# Binder design against a DUF6876 domain-containing protein from Sinomicrobium

Target sequence: MEVALQYQSVETKNKTVRRRIEAFQSSGKLYLHPDFPFYYTDGVRYVVSLFEADGLLKDMAMQAFALSGEENFICIHLCRNRVDDRWVQYSKRSGELLKKGRISVGLPLEPGTSICFYFIGRTLILPTEF

Starting binder: SDVDENGEVGDRTRIEHYLNILRVKISAYKDAYRRAYKRNGGPNFSKEDKEELERLAQEIEDVVKRALRLFDKPEVKKEFLKRFEELVKKFQ

Modelled complex:
């Protein structure tokens, strides 16, 4: 019972994070990252701020940049399956998987869900900003 | 050079950002047109292909409208539209 109540509390928090992300309205502001030369939107800044995962923003951009081809369009999915495995995957717009990596930090994701970012022209954006 | 002390970028870089999005979407439209043309042996497209092309064209229009709404200076809107027209011509 105590374990089930704590599990519910964590998943209620994760649902709250999802609702906050869904309610956020982007202003069109862009930022340049101080440690690696890429841009990101106010929407990306907001979402990453909810994750409390230092370096995640830069790590995603560095990996997407290294995987970029001529089109320079990478899809990034942060994923959690229903058995609490967590990973990041990088793919082409076509869906072709380019790389899959383990995530060492806990992400505030509901089971069986993912969150997506796009990396286009050295800029990290949310799909709703595309 | 177009970045303030807080890391926020200015209008020149924001224009380029929207042009990059538009470049991707215009390329997708042209690819869909080429595939429909090949599939039909000419410009007499199926209803499904016509609907897909209209959806992609609407996506392009929606990005342009969003960018114009988010740029609050008339001279920035004018420069963006000029650059967008140049971009469209390059895909001809």
């Amino acid at each position: 019972m105590e374990v089930a109540l704590q599990y519910q509390s964590v998943e209620t928090k994760n649902k709250t994070v999802r609702r906050r992300i869904e309610a956020f309205q982007s202003s069109g502001k862009l930022y340049l990252h101080p440690d690696f030369p890429f841009y990101y939107t106010d929407g990306v800044r907001y979402v990453v701020s909810l994750f409390e995962a230092d370096g995640l923003l830069k790590d995603m951009a560095m990996q997407a940049f290294a995987l970029s081809g001529e089109e320079n369009f990478i899809c990034i999915h942060l994923c959690r399956n229903r058995v609490d495995d967590r990973w990041v995957q990088y793919s082409k717009r076509s869906g072709e998987l380019l790389k899959k990596g383990r995530i060492s930090v806990g992400l505030p994701l509901e089971p069986g869900t993912s969150i997506c970012f796009y990396f286009i022209g050295r800029t990290l954006i949310l799909p709703t900003e595309f | 050079s177009d970045v303030d002390e807080n890391g926020e970028v200015g209008d020149r870089t924001r224009i380029e950002h929207y042009l990059n999005i538009l470049r991707v979407k215009i390329s997708a439209y042209k690819d869909a047109y080429r595939r429909a043309y090949k599939r039909n042996g000419g410009p007499n497209f199926s209803k499904e292909d016509k609907e897909e092309l209209e959806r992609l064209a609407q996506e392009i229009e929606d990005v342009v409208k969003r960018a114009l709404r988010l740029f609050d200076k008339p001279e920035v809107k004018k420069e963006f539209l000029k650059r967008f027209e140049e971009l469209v011509k390059k895909f001809q």

All structures and outcomes described here are computed, from predicted complexes assessed at the interface, and none is measured.

## E8Q+K25R

The starting binder is the first template, the design on which a mutant is built and against which it is judged. Its loop residue Glu8 lies against target Lys29 and Tyr31, and its Lys25, in helix 1, rests on target Phe130. Checked in silico, E8Q+K25R looks like a wash, and the template is kept.

Gln8 retains the same neighbours, suggesting that its charge is dispensable. Arg25 adds a hydrogen bond to the backbone of target Phe130, but repulsion from nearby target Arg93 may offset it. Binder Leu70 also picks up a contact with target Ser27.

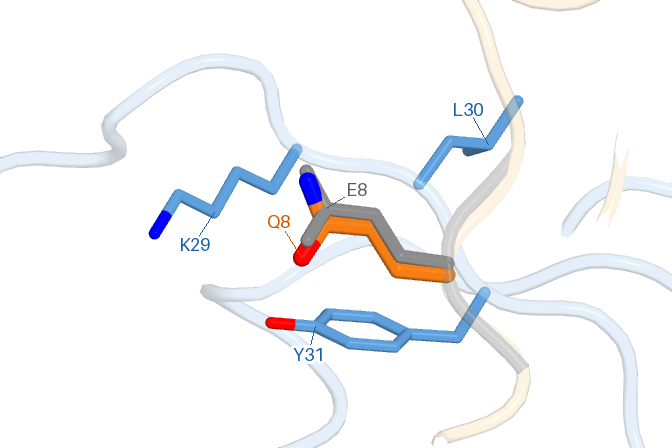
E8Q beside target Lys29, Leu30 and Tyr31, with the old side chain gray, the new one orange and target residues blue. Dashes in these pictures mark polar contacts in a single prediction; a bond that most other predictions lack is treated as absent in the text.

## E8Y+V9L

Binder Glu8 touches target Lys29 and Tyr31. Next to it, binder Val9 makes a backbone hydrogen bond with target Leu30 and nestles among target Leu30, Tyr31 and Tyr39. The mutant's affinity is estimated to be far lower than the template's, and it is dropped.

Neither new residue can be placed reliably on the target. Leucine is longer than valine and less inclined to an extended backbone, so it may upset the pairing, though the bulky tyrosine could equally be responsible.

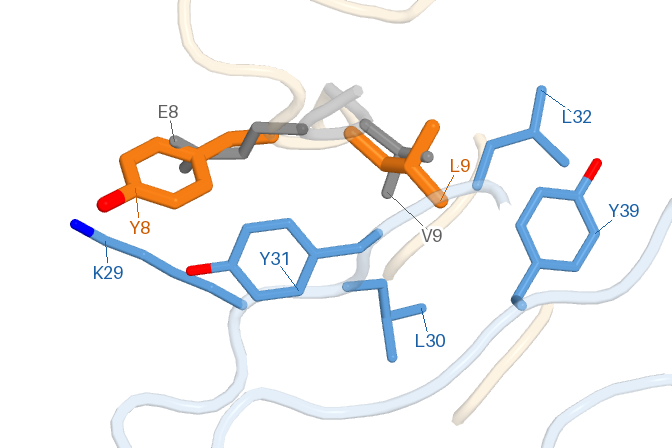
E8Y+V9L with target Lys29, Leu30, Tyr31, Leu32 and Tyr39.

## H17Q+Y18S

In binder helix 1, His17 sits against target Leu30 and Thr123, while Tyr18 only grazes target Gly28. In this mutant, the predicted bond with the target is far weaker than in the template, which stays.

The prediction settles on no dependable binding mode. Replacing both rings with polar, nonaromatic side chains plausibly removes surface that seats the helix, but the two effects cannot be separated.

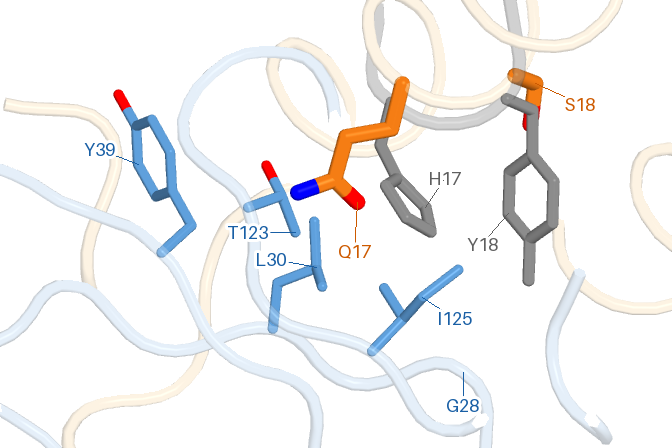
H17Q+Y18S laid onto the template's pose, with target Gly28, Leu30, Tyr39, Thr123 and Ile125.

## K25M+R66M

Binder Lys25 leans on target Phe130, and binder Arg66, in helix 2, hydrogen-bonds to the backbone of target Glu129. The mutant is expected to bind far less tightly than the template and is set aside.

Its position on the target is uncertain. Methionine offers a long nonpolar chain but cannot donate arginine's hydrogen bond, a likely cost. The mutant also gives up positive charge at both sites.

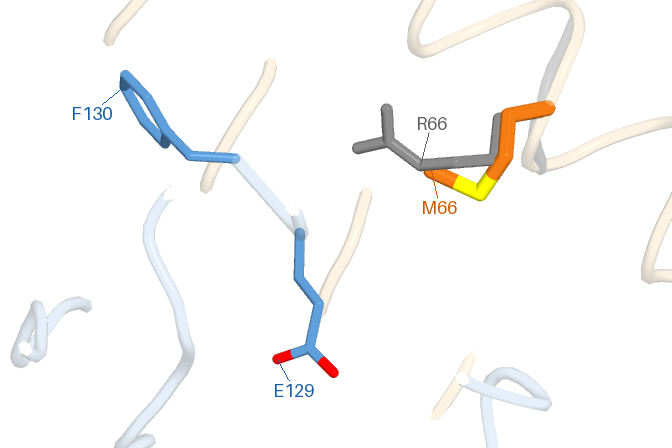
R66M laid onto the template's pose, with target Glu129 and Phe130.

## L87T

Leu87, in binder helix 3, has no consistent contact with the target. Checked computationally, L87T makes little difference, and the template keeps leucine.

Thr87 does not engage the target either. A smaller, more polar side chain is probably tolerated because the position lies outside the interface.

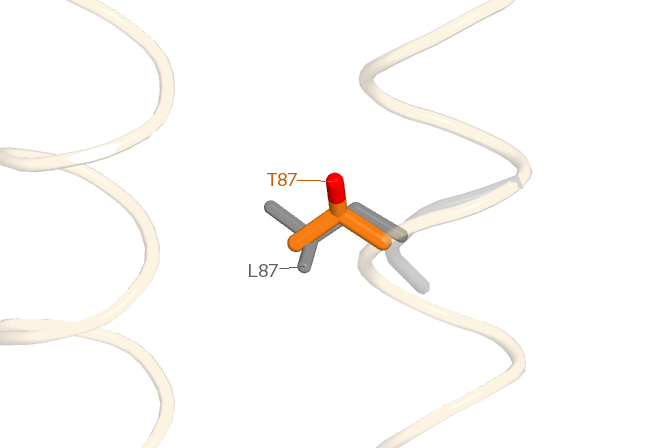
L87T, with no target residue close enough to be drawn.

## H17Y

Binder His17 contacts target Leu30 and Thr123, both in strands. With tyrosine in its place, affinity is estimated to be lower than the template's, so histidine stays.

Tyr17 keeps those contacts and extends to target Thr41 and Ile125, while binder Leu70 meets target Ser27. Touching more of the target does not ensure a better fit: the longer ring may crowd the site or bury its hydroxyl without a partner.

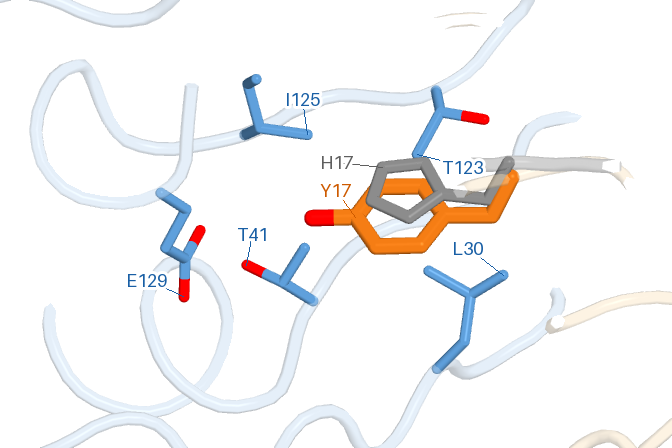
H17Y with target Leu30, Thr41, Thr123, Ile125 and Glu129.

## R23E+K25W

In binder helix 1, Arg23 makes no lasting target contact and Lys25 lies on target Phe130. The mutant's modelled bond with the target is stronger than the template's, and R23E+K25W becomes the template.

Trp25 stays against target Phe130, Glu23 remains clear of the target, and binder Val24 gains a contact with target Arg93. Aromatic packing could help, as could a more negative helix near that arginine. Neither mutation can be credited alone.

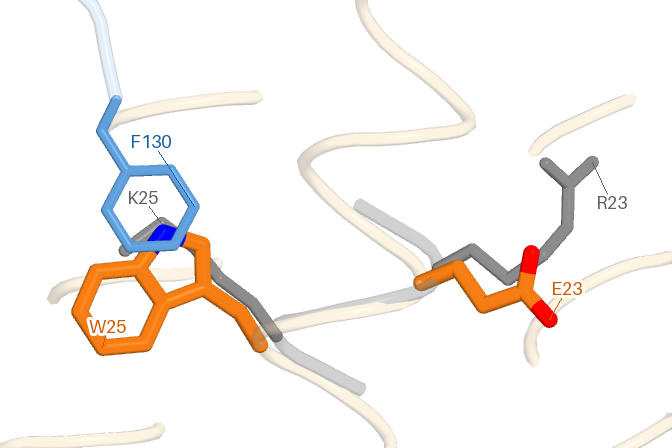
R23E+K25W with target Phe130.

## V3I+L70M

Val3, in the binder's loop, touches target Leu32, and Leu70, in binder helix 2, touches target Gly28. By prediction, the mutant should bind far less tightly than the template, and it is discarded.

Ile3 still meets target Leu32, and Met70 spans target Ser27 and Gly28. These contacts do not explain so large a loss from two conservative mutations.

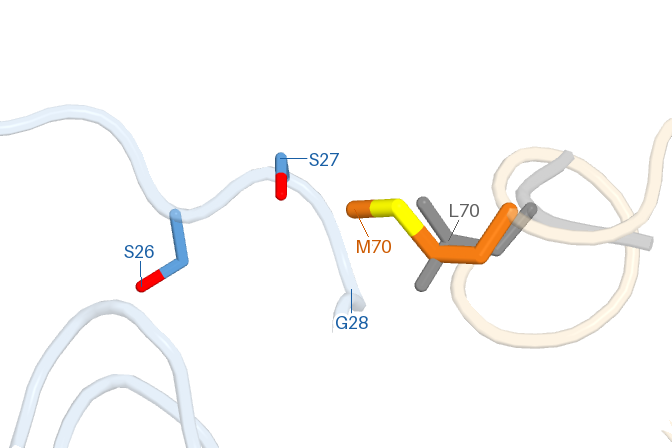
L70M with target Ser26, Ser27 and Gly28.

## E8M+I21F

Binder Glu8 lies along target Lys29 and Tyr31, and Ile21, in binder helix 1, presses on target Phe130. In silico, the pair looks like a major downgrade, leaving the template unchanged.

No trustworthy arrangement of the complex emerges. A rigid phenyl ring may not fit where isoleucine meets target Phe130, although the loss of a polar side chain at binder position 8 may also contribute.

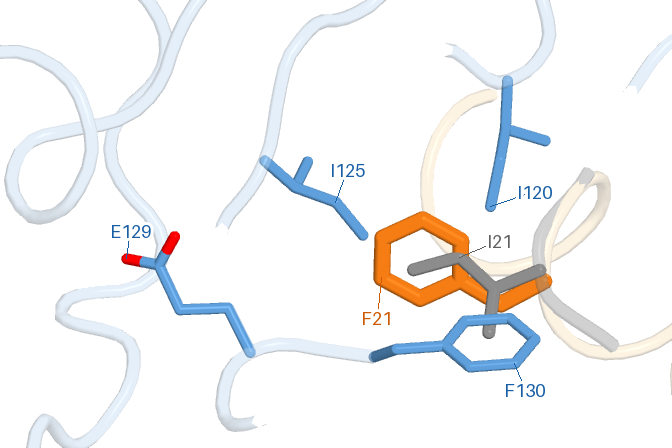
I21F with target Ile120, Ile125, Glu129 and Phe130.

## S27D

The binder's Ser27, in helix 1, has no stable contact with the target. The mutant's affinity is estimated to be higher than the template's, and S27D is carried forward alongside R23E+K25W.

Asp27 hydrogen-bonds to target Asn72, and binder Asp31, a helical turn away, forms a salt bridge with target Arg93. That arginine gives up its packing and backbone hydrogen bond with binder Val24. The gain belongs to this single mutation, probably because an acidic stretch of helix complements the amide and positive charge presented by the target's loops.

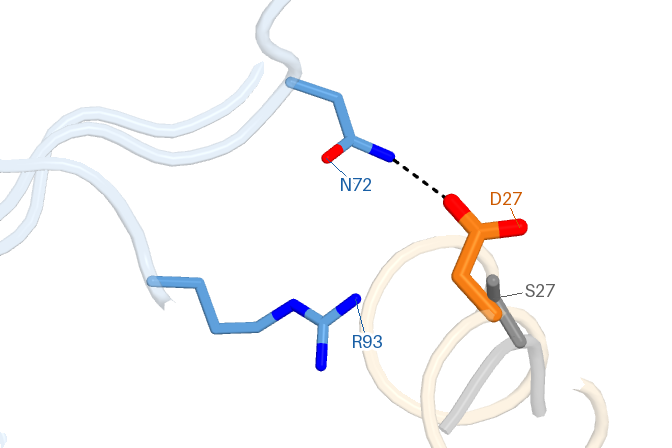
S27D with target Asn72 and Arg93.

## W25K+I26L

Binder Trp25 rests on target Phe130, while its helix neighbour Ile26 has no regular target contact. With lysine restored at 25 and leucine at 26, the computed bond with the target is stronger than in the template. This mutant becomes the template, now differing from the start by R23E+I26L+S27D.

Lys25 touches target Phe130 and Leu26 stays off the interface, so the contacts offer no explanation. Leucine may suit the helix better than beta-branched isoleucine. Tryptophan is evidently not required at 25, which cautions against attributing the R23E+K25W gain to its ring.

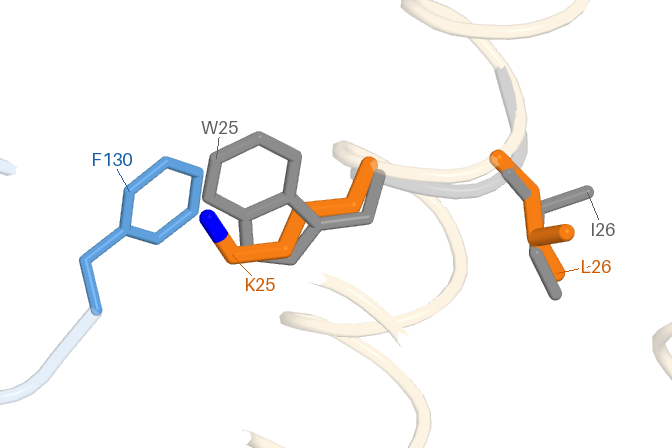
W25K+I26L with target Phe130.

## A28D+L70I

Ala28, in binder helix 1, just brushes target Arg93, and binder Leu70 lies on target Gly28. The mutant is expected to bind about as well as the template and is not adopted.

Asp28 forms a salt bridge with target Arg93, Ile70 stays on target Gly28, and binder Val9 reaches target Leu32. However, target Asn72 loses both its hydrogen bond with binder Asp27 and its contact with binder Val24. The mutant seems to trade one set of interactions for another.

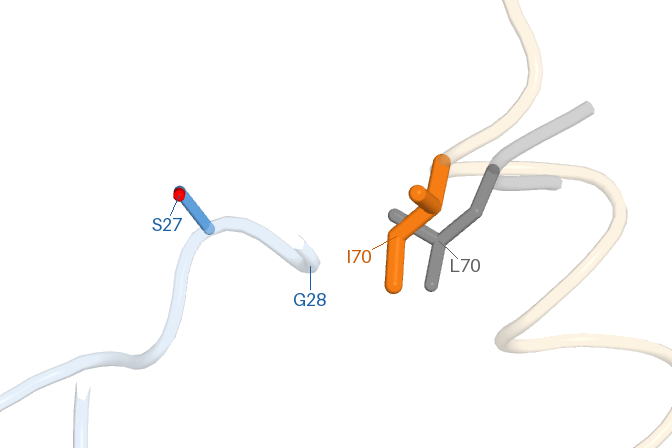
L70I with target Ser27 and Gly28.

## V9A+L81G

Binder Val9 pairs its backbone with target Leu30 and fits against target Leu30, Tyr31 and Tyr39. Leu81, in binder helix 3, has no persistent target contact. Checked in silico, this looks like a severe downgrade, and the template stands.

The binder adopts a different pose, with Ala9 disengaged. Alanine is probably too small to fill valine's place, and glycine may separately destabilize helix 3.

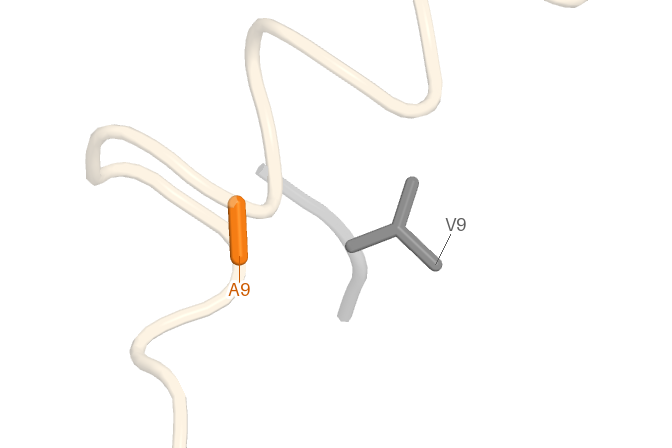
V9A with the template laid onto the new pose and no target residue near enough to be drawn.

## V3I+E8M

In the binder's loop, Val3 contacts target Leu32, and Glu8 contacts target Lys29 and Tyr31. Estimated affinity falls far below the template's, so neither mutation is kept.

Ile3 and Met8 touch the same residues as their predecessors, leaving the loss unexplained. Each also appears in an earlier mutant that fares poorly. The loop may be sensitive to side-chain shape and polarity, but neither mutation is tested alone.

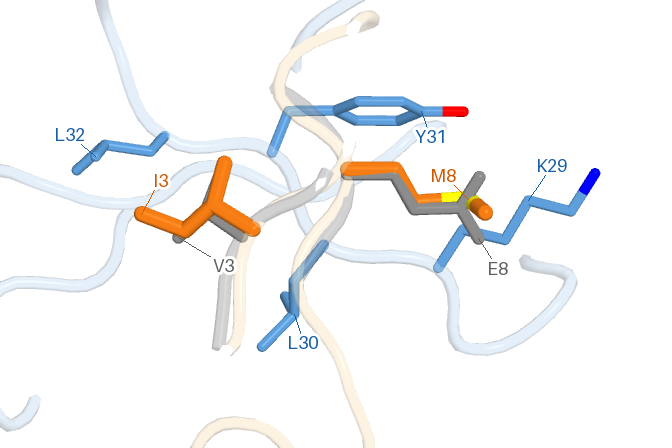
V3I+E8M with target Lys29, Leu30, Tyr31 and Leu32.

## V24H+K25L

Val24, in binder helix 1, sits among target Asn72, Phe73 and Phe130, and binder Lys25 also touches that last ring. The mutant's predicted bond with the target is much weaker than the template's, and it is rejected.

His24 keeps target Phe73 and reaches target Ile120 but loses valine's other partners, while Leu25 remains on target Phe130. The hydrogen bonds from binder Asp27 to target Asn72 and from binder Arg66 to target Glu129 disappear. A larger, polar ring in this aromatic site may nudge the binder out of alignment, though Leu25 could share the blame.

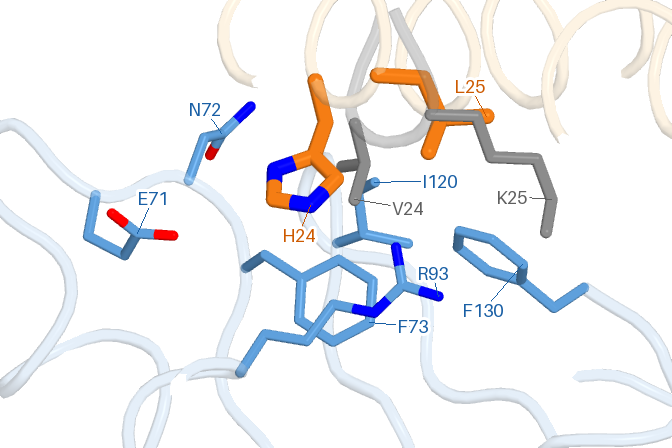
V24H+K25L with target Glu71, Asn72, Phe73, Arg93, Ile120 and Phe130.

## E8K+H17Q

Binder Glu8 adjoins target Lys29 and Tyr31, and binder His17 adjoins target Leu30 and Thr123. As modelled, the mutant should bind far less tightly than the template, which is retained.

The pose shifts, and neither new residue holds a target contact. Binder Val24 leaves target Asn72 and Phe73, and binder Asp27 loses its hydrogen bond. Lys8 may be repelled by target Lys29, and glutamine may be a poor substitute for histidine's flat ring, consistent with H17Q+Y18S.

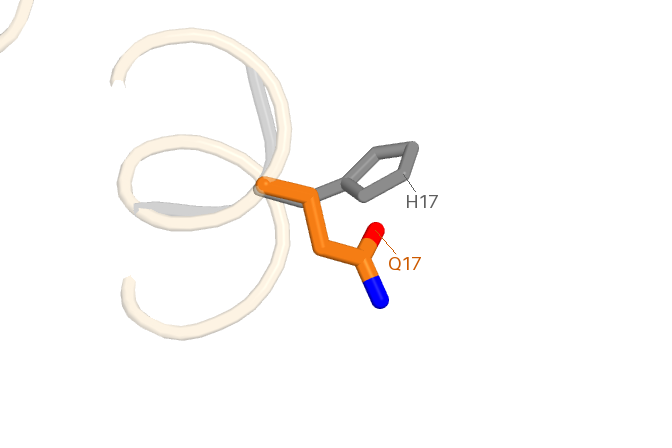
H17Q with the template laid onto the new pose and no target residue within drawing range.

## R66V

Binder Arg66 reaches from helix 2 to hydrogen-bond with the backbone of target Glu129. Checked computationally, R66V looks like a large downgrade, and arginine stays.

Val66 makes no sustained target contact, and binder Val24 slips away from target Asn72. This single mutation shows that the position matters in its own right. The likely reason is that valine lacks both arginine's reach and its hydrogen-bond donors, and its branching may also disfavor the helix.

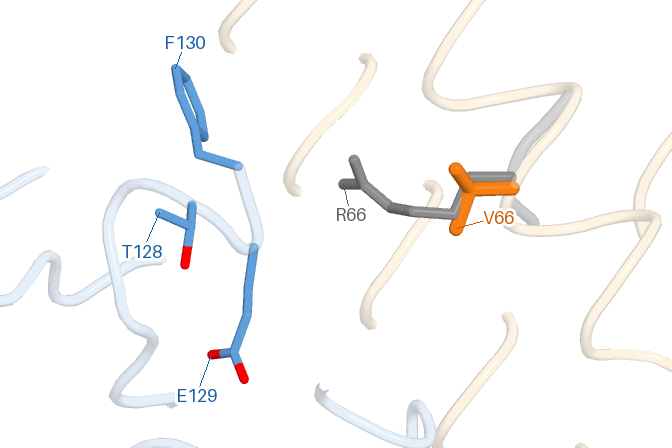
R66V with target Thr128, Glu129 and Phe130.

## N6D+R66S

Asn6, in the binder's loop, lightly touches target Tyr31, and binder Arg66 bonds to the backbone of target Glu129. The mutant's affinity is estimated to be lower than the template's, and it is not carried forward.

Asp6 remains marginal and Ser66 falls short of the target, although binder Val24 gains a backbone hydrogen bond with target Arg93. Losing arginine's bond is again the probable cost. The drop is milder than with R66V, which could reflect either serine or Asp6.

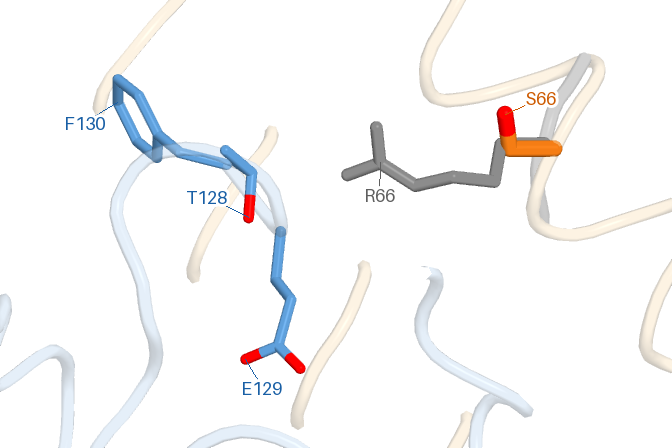
R66S with target Thr128, Glu129 and Phe130.

## E8R+D27E

Binder Glu8 lies against target Lys29 and Tyr31, and binder Asp27 hydrogen-bonds to target Asn72. In this mutant, the computed bond with the target is far weaker than in the template, and both mutations are dropped.

Arg8 keeps its neighbours but puts a positive charge beside target Lys29. Glu27 still bonds to target Asn72, yet binder Val9, His17 and Val24 lose touch with target Tyr31, Thr123 and Asn72, respectively. Charge repulsion, the longer acid or both may loosen the interface.

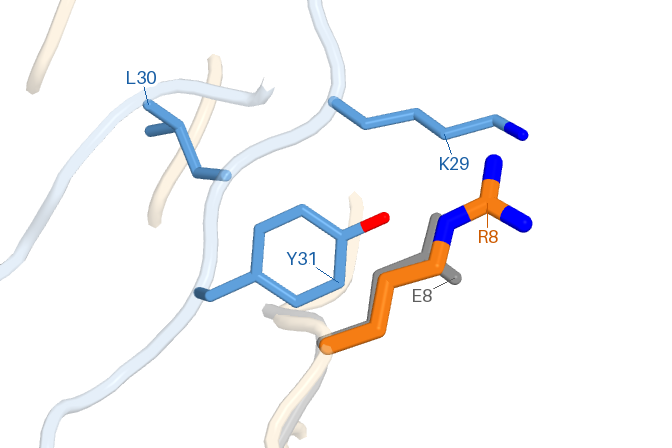
E8R with target Lys29, Leu30 and Tyr31.

## R23E+I26L+S27D

The best design overall is the template left by W25K+I26L, carrying R23E+I26L+S27D relative to the start. It is predicted to bind far better than the starting binder, and its interface is modelled with confidence.

Final binder: SDVDENGEVGDRTRIEHYLNILEVKLDAYKDAYRRAYKRNGGPNFSKEDKEELERLAQEIEDVVKRALRLFDKPEVKKEFLKRFEELVKKFQ

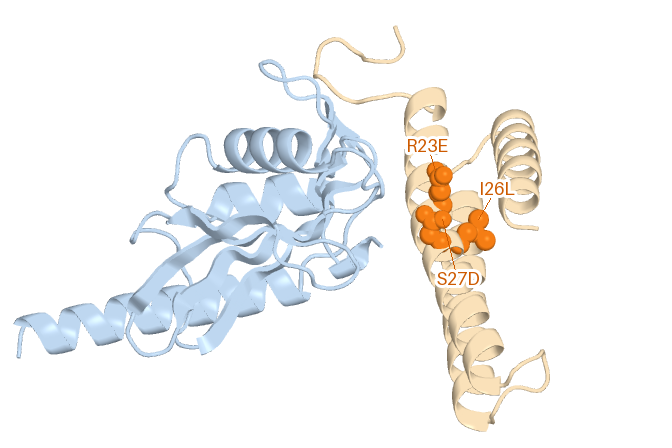
The final complex, with the target pale blue, the binder pale orange and the side chains of R23E+I26L+S27D as orange spheres.

## What the predictions favor against this target

The predictions favor a binder loop that pairs with the target's strand, through backbone hydrogen bonds from binder Gly7 to target Leu32 and from binder Val9 to target Leu30. Valine is the safest choice at binder positions 3 and 9. Binder position 8 suits glutamate and appears to tolerate glutamine, whereas every mutant with a positive, aromatic or nonpolar residue there fares far worse. All of this loop evidence comes from paired mutations.

Along binder helix 1, they favor a close fit over added bulk: His17 against target Leu30 and Thr123, Ile21 against target Phe130, and a small nonpolar Val24 by target Asn72, Phe73 and Phe130. Binder position 25 is more permissive, with lysine, arginine and tryptophan all appearing in mutants that hold level or improve.

The clearest predicted gain is binder Asp27, which bonds to target Asn72 while binder Asp31 pairs with target Arg93. A further acid at binder position 28, tested with L70I, adds nothing overall. Binder Glu23 and Leu26 are worth keeping, though their individual contributions are unknown. In binder helix 2, Arg66 supplies a long donor to the backbone of target Glu129, and leucine or isoleucine at 70 covers target Gly28.

The predictions argue most directly against shortening binder Arg66 or enlarging binder His17 to tyrosine. With less certainty, they also argue against glutamine at binder position 17, rings at 21 or 24, resizing the loop valines, and placing positive charge beside target Lys29.